# Engineering a nanobody against an OmdA domain protein

The target is an OmdA domain containing protein from Actinomycetes.

Target sequence: MLSGVEVLVADRAGWRGWLAQHHATEPAAWVILTKKGGTVTALSYEDAVLEALCFGWIDGQGRGRDAETTFIRFTPRGPKSKWSMSNVRRVALLEDEGLMTDAGRAVIEAAQADGRWDAAIAAD

Starting nanobody, numbered sequentially rather than by an antibody scheme: QVQLQESGGGLVQAGGSLRLSCAASGSVSSIAFMGWYRQAPGKQREFVAISILRITYYAGSVKGRFTISRDNAKNTVYLQMNSLEPEDTAVYYCNVNQDDRNYWGQGTQVTVSA

The two are predicted to dock like this:
């Protein structure tokens, strides 16, 4: 079983708050999201991905939780983590909104230094 | 349908400068993504510079020498190319992404002589 604390937050701001406090020290989080039609949390998958980008984290494996919810595992990006043009665009939008953090920028700077960022743009 | 018109290419000696322009027309809405790519003979197309809203990215080989800018009122993107080198010789293409669709110009030739 893959490690990670279980995280249930009310909404996007809650997830951002958790990341702000824990992104540098926790190795993983199993984030609880609501299946279609459910009301357990207002945190959407897309918003979870966006806030993860802000702190240099990435989504990974999903796992069922119960009838109304699922888990998505989030972890810090590793040094070999690939980037996509979609994520390059998301990062630019997050920067324009003032949401990116230095932790997220550090991970991006590493990808720029070793060519993974340029590869994401060229592949599009 | 978006149409792109590049201009400003030509022949220049090494160390010189050129300024490329690309105007978007047709069914144009608010364009977040505009950029420049290039292709030298026998090589794959590579990105040169992109602008996403206020954020810019440059290929490492042109950083510090080239500057992308845009005039949103005219739906036009520019590429100021300084300190040109023979290795910059290529066909330069304008690219726009609108509604998850990529549009490409016809290209403008830039030739840098030694």
């Amino acid at each position: 079983m893959l490690s990670g604390v279980e995280v249930l937050v009310a909404d996007r701001a809650g997830w951002r708050g958790w990341l702000a406090q824990h992104h540098a020290t926790e190795p993983a989080a199993w984030v609880i999201l609501t299946k279609k039609g459910g009301t357990v949390t207002a945190l959407s998958y897309e918003d979870a991905v966006l806030e993860a980008l802000c702190f240099g984290w990435i989504d990974g494996q999903g796992r069922g939780r119960d009838a109304e919810t699922t888990f998505i595992r989030f972890t810090p990006r590793g040094p070999k983590s690939k980037w996509s043009m979609s994520n390059v665009r998301r990062v630019a939008l997050l920067e324009d909104e003032g949401l990116m953090t230095d932790a997220g920028r550090a991970v991006i700077e590493a990808a720029q230094a070793d060519g993974r960022w340029d590869a994401a743009i060229a592949a599009d | 349908q978006v149409q792109l018109q590049e201009s400003g290419g030509g022949l220049v000696q090494a160390g010189g400068s050129l300024r490329l322009s690309c105007a978007a027309s047709g069914s144009v809405s608010s364009i977040a993504f505009m950029g420049w790519y290039r292709q030298a003979p026998g090589k794959q197309r590579e990105f040169v510079a992109i602008s996403i809203l206020r954020i810019t990215y440059y290929a490492g080989s042109v950083k510090g020498r080239f500057t992308i800018s845009r005039d949103n009122a005219k739906n036009t993107v520019y590429l100021q190319m300084n300190s040109l080198e023979p290795e910059d010789t290529a066909v330069y293409y304008c690219n726009v992404n609108q509604d998850d669709r990529n549009y490409w110009g016809q290209g403008t030739q830039v030739t840098v002589s030694a």

All structures and binding changes here are predictions from a computational model, not measurements.

## The CDR2 loop

The first variant, L53Y, replaces a CDR2 leucine that rests against target L93 and D96. In the model, the mutation makes the binder stickier toward the target, and this variant becomes the current lead. The tyrosine keeps both contacts and also reaches target A92. A long side chain with a polar end probably suits this patch, where nonpolar residues adjoin an acid.

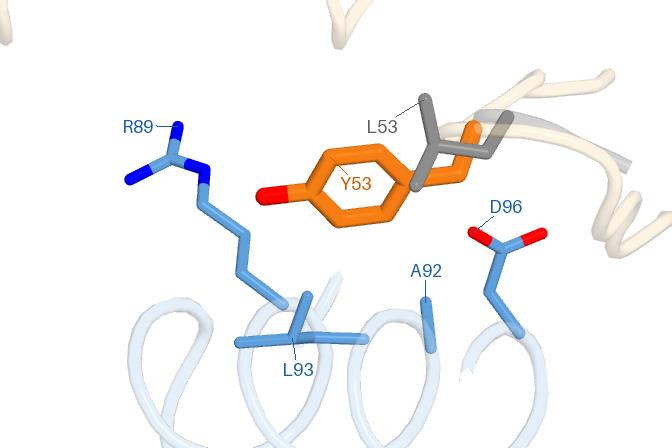
L53Y near target R89, A92, L93 and D96, with the old side chain gray, the new one orange and target residues blue. Only one of the repeated predictions is pictured each time, with dashes for its possible hydrogen bonds; only those that persist from model to model count as bonds in the text.

I50L/Y53V/R54P changes three CDR2 residues. Binder I50 touches target I121, Y53 covers the patch just described, and R54 forms a salt bridge with target D96 and a hydrogen bond to its backbone. Predicted affinity is severely compromised, and the current lead stands. The model finds no reliable binding pose. Proline may distort the loop, but its effect cannot be separated from those of the other mutations.

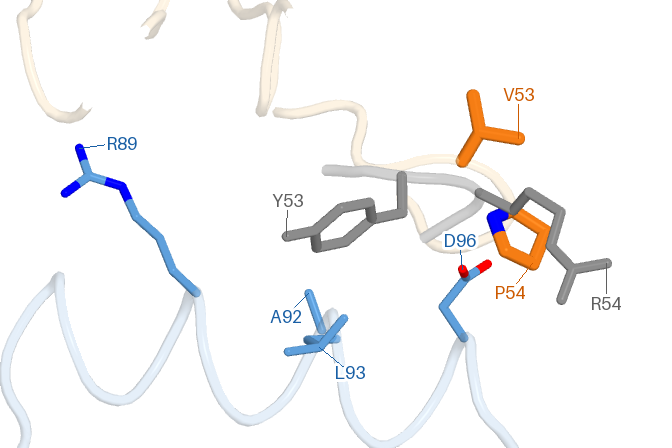
Y53V and R54P laid onto the earlier design's pose, beside target R89, A92, L93 and D96.

Y53I alone exchanges the ring lying against target A92, L93 and D96 for a branched aliphatic group. Checked in silico, it looks like a downgrade, so tyrosine stays. Isoleucine misses target A92, and binder G60 loses its backbone hydrogen bond to target D118. Like leucine, it may be too short and too uniformly nonpolar for this site.

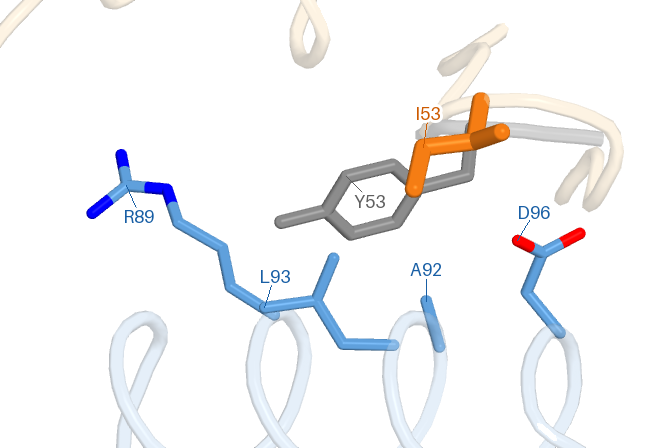
Y53I with target R89, A92, L93 and D96.

## Across the three CDRs

A32D/Y57W/N102S alters one residue in each CDR. Binder A32 has no stable contact, Y57 lies against target V88 and W117, and N102 only grazes target R89. The modelled interface is plausibly more stable afterward, and all three mutations enter the current lead.

Binder W57 adds target V91 and A92 to the tyrosine's contacts, while S102 has no lasting partner. Both D32 and the binder's unchanged D100 now form salt bridges with target R89. Greater nonpolar burial and charge pairing could each contribute, but neither is tested alone.

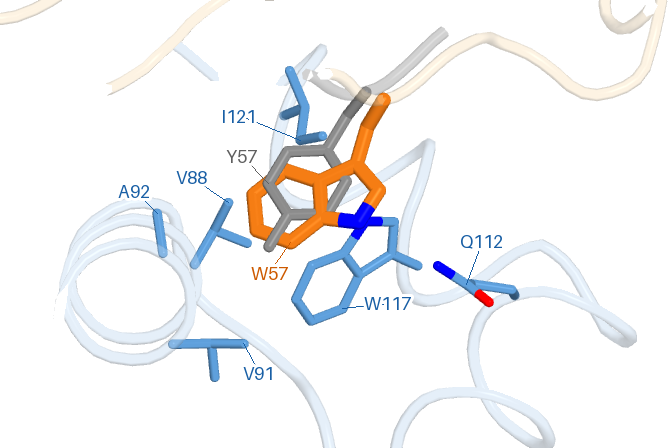
Y57W among target V88, V91, A92, Q112, W117 and I121.

D32Y/N97T/D100F puts aromatic rings in place of both acids paired with target R89, and changes binder N97, which brushes the same arginine. The binder is predicted to become less sticky, and the variant is set aside. None of the new residues holds a contact, and binder Y37 loses its hydrogen bond to the backbone of target I121. Leaving the arginine without either acid is a plausible cause.

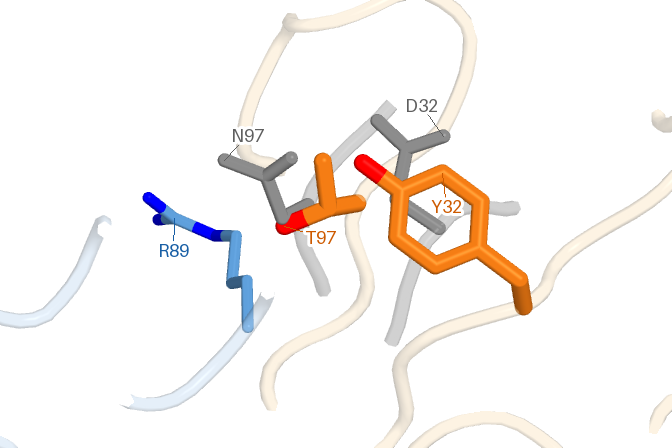
D32Y and N97T beside target R89.

S102E adds an acid at a CDR3 position with no lasting target contact. Computed affinity is compromised, so serine remains. The glutamate finds no partner, and binder D32, F33 and D100 all lose contact with target R89. Extra negative charge may unsettle these already acidic loops.

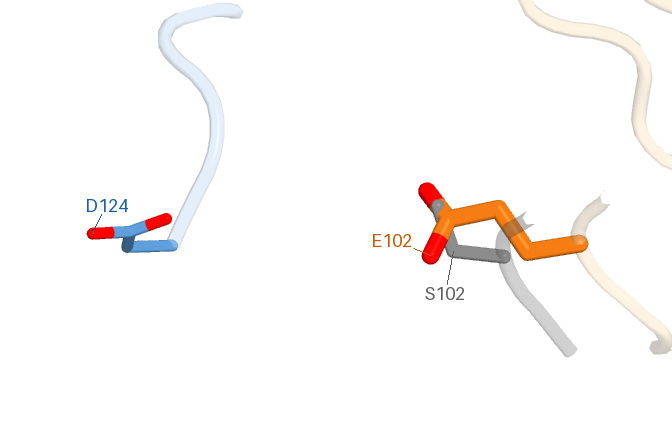
S102E with target D124.

## CDR2 along the target helices

Y53L/I55H/N95Y restores the original leucine against target A92, L93 and D96. It also replaces binder I55, which contacts target A92 and E95, and binder N95, which skims target D124. In silico this looks like a major downgrade, and the current lead is kept. No dependable pose emerges, so the loss cannot be traced to a particular contact.

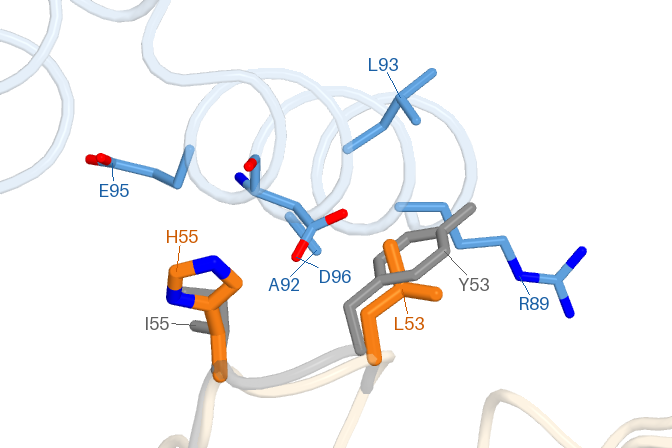
Y53L and I55H with target R89, A92, L93, E95 and D96.

I50R introduces a charge where the binder's isoleucine meets target I121. The predicted interface is far less stable, and the mutation is dropped. The model cannot place the binder with confidence. A likely reason is the cost of burying a long, charged side chain against a hydrophobic one.

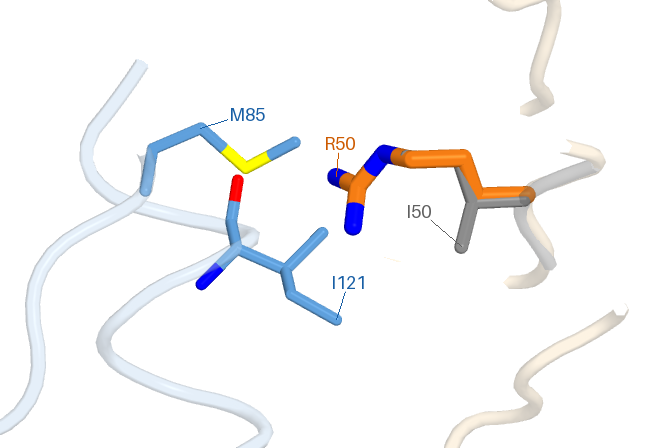
I50R laid onto the earlier design's pose, near target M85 and I121.

R54G removes the side chain that forms a salt bridge and a hydrogen bond with target D96. The modelled binder is about as sticky as before, and the current lead keeps arginine. Glycine makes no stable contact, and binder D32, F33 and D100 again separate from target R89. The contacts do not explain this tolerance, which also cautions against blaming the S102E result on those same losses alone.

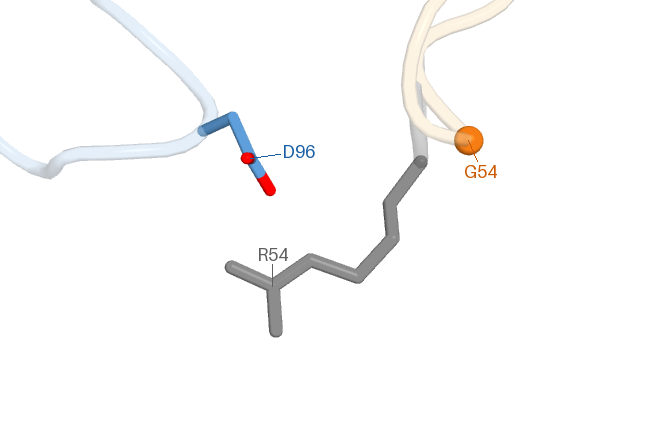
R54G beside target D96.

I55M/W57M/D100Q changes the isoleucine against target A92 and E95, the tryptophan against target V88, V91, A92 and W117, and one acid paired with target R89. Predicted affinity falls sharply, and none of the mutations is retained. There is no trustworthy pose to inspect. Flexible methionines may substitute poorly for the shapes of isoleucine and tryptophan, although this variant isolates neither change.

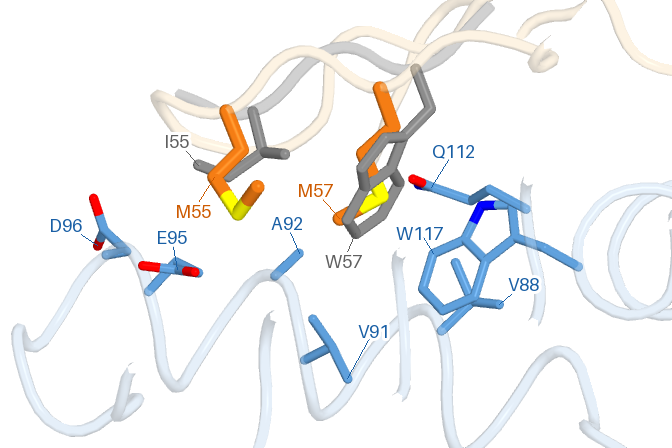
W57M and I55M with target V88, V91, A92, E95, D96, Q112 and W117.

R54N puts a short, neutral amide in place of the arginine paired with target D96. Computationally it looks like a wash, leaving the current lead unchanged. Asparagine hydrogen-bonds to target D96 but cannot form the salt bridge. Together with R54G, this suggests that the bridge adds little, perhaps because water competes for both charges.

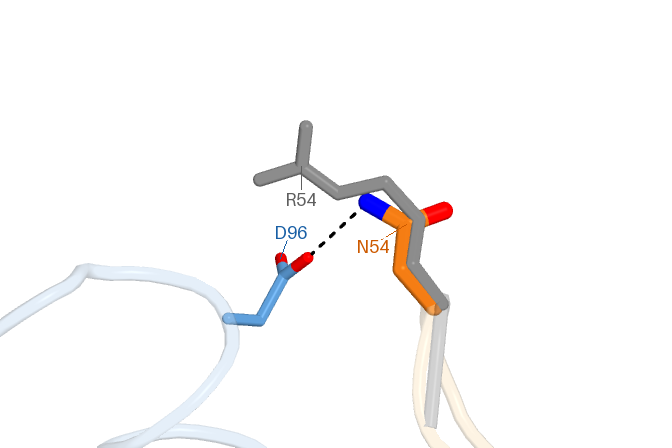
R54N beside target D96.

I55H, now made alone, replaces the isoleucine lying against target A92 and E95. The interface is expected to be much less stable, so isoleucine stays. The binder has no convincing pose, possibly because a flat, polar imidazole fits poorly where an aliphatic group sat against the helix. This mutation could by itself account for the result of Y53L/I55H/N95Y.

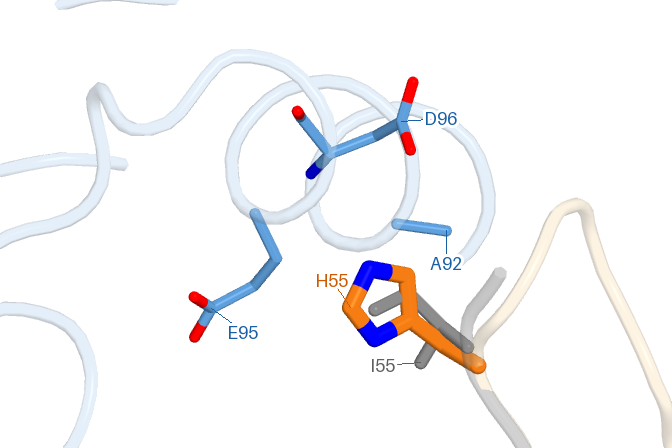
I55H with target A92, E95 and D96.

I52M swaps the branched side chain touching target R89 and A92 for an unbranched one. It renders the binder far less sticky in the model and is not adopted. Methionine touches the same two residues, so the contacts offer no explanation. The compact shape of isoleucine may matter for close fit or for supporting the loop.

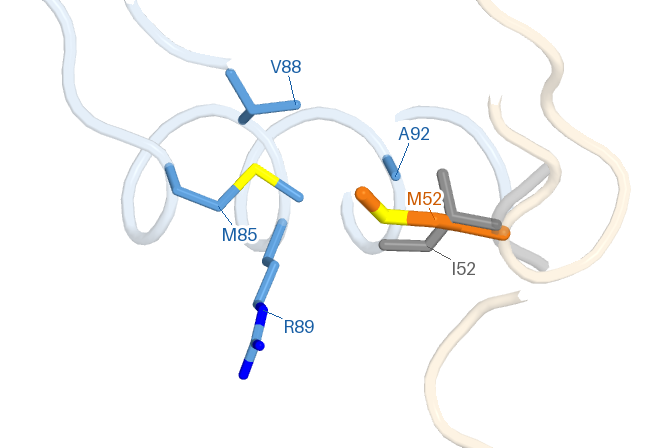
I52M near target M85, V88, R89 and A92.

Y53R places a positive charge where tyrosine meets target A92, L93 and D96. Predicted affinity is essentially unaltered, and the current lead retains tyrosine. Arginine gives up target A92, keeps the other two contacts and adds a salt bridge with target D96. This fits the idea that the position favors length and a polar tip, with or without a ring.

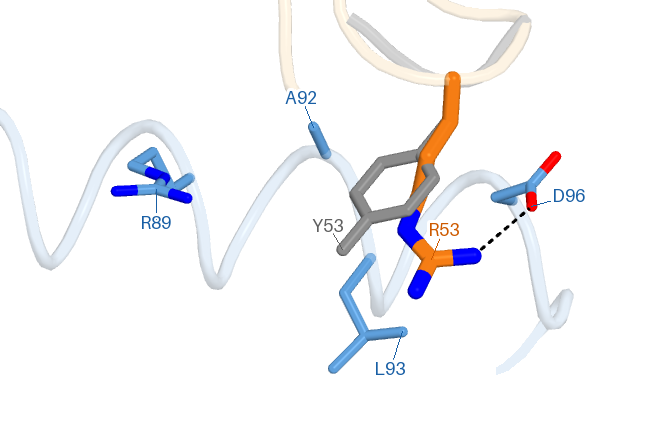
Y53R with target R89, A92, L93 and D96.

## The rim of the interface

Y58A trims a CDR2 tyrosine that makes only glancing contact with target D118. The computed interface is plausibly more stable, and the variant becomes the current lead. Alanine has no persistent target contact, but binder I55 now also reaches target D96. The benefit is probably indirect, with removal of the ring letting CDR2 settle differently.

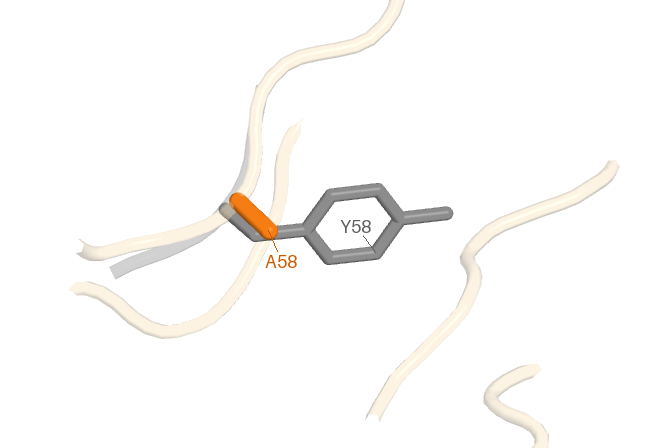
Y58A, with no target residue close enough to be drawn.

D100Q neutralizes the CDR3 acid that pairs with target R89. Checked in silico, it makes little difference, so aspartate is kept. Glutamine holds no contact with the target, and binder D32 may be a sufficient partner for the arginine. The large loss with I55M/W57M/D100Q therefore more likely arises from one or both methionines.

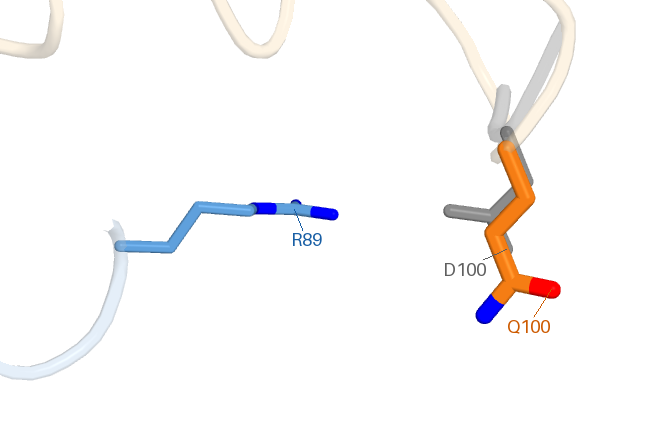
D100Q beside target R89.

## What the target wants from a binder

The best design carries A32D/L53Y/Y57W/Y58A/N102S. It is predicted to bind far better than the starting nanobody, with a confidently modelled interface.

Final sequence: QVQLQESGGGLVQAGGSLRLSCAASGSVSSIDFMGWYRQAPGKQREFVAISIYRITWAAGSVKGRFTISRDNAKNTVYLQMNSLEPEDTAVYYCNVNQDDRSYWGQGTQVTVSA

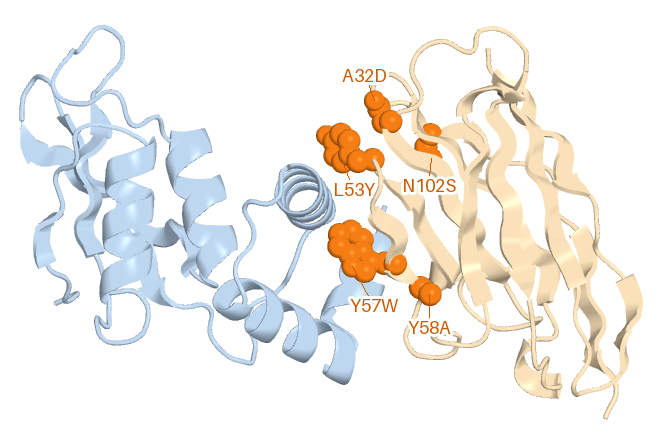
The whole final complex, with the target pale blue, the binder pale orange and side chains that differ from the start as orange spheres.

The predictions favor a closely fitted, largely hydrophobic CDR2 against the target's helices. Binder I50 meets target I121, while binder I52 and I55 both touch target A92. Position 53 does best with a long, polar-tipped residue such as tyrosine or arginine. Tryptophan at 57 covers target V88, V91, A92 and W117, although its benefit appears only alongside other mutations. At 58, alanine is preferred to tyrosine.

Around this core, the model appears to favor an acid near target R89, supplied by binder D32 and the more dispensable D100. Binder F33 rests on target M85 and R89, and framework residues Y37, F47 and G60 engage the target between D118 and A122, though none of these four is tested by mutation. Binder position 54 tolerates glycine or asparagine.

The predictions argue against arginine at binder position 50, methionine at 52, short aliphatic residues at 53, histidine at 55 and glutamate at 102, and probably against removing both acids that face target R89.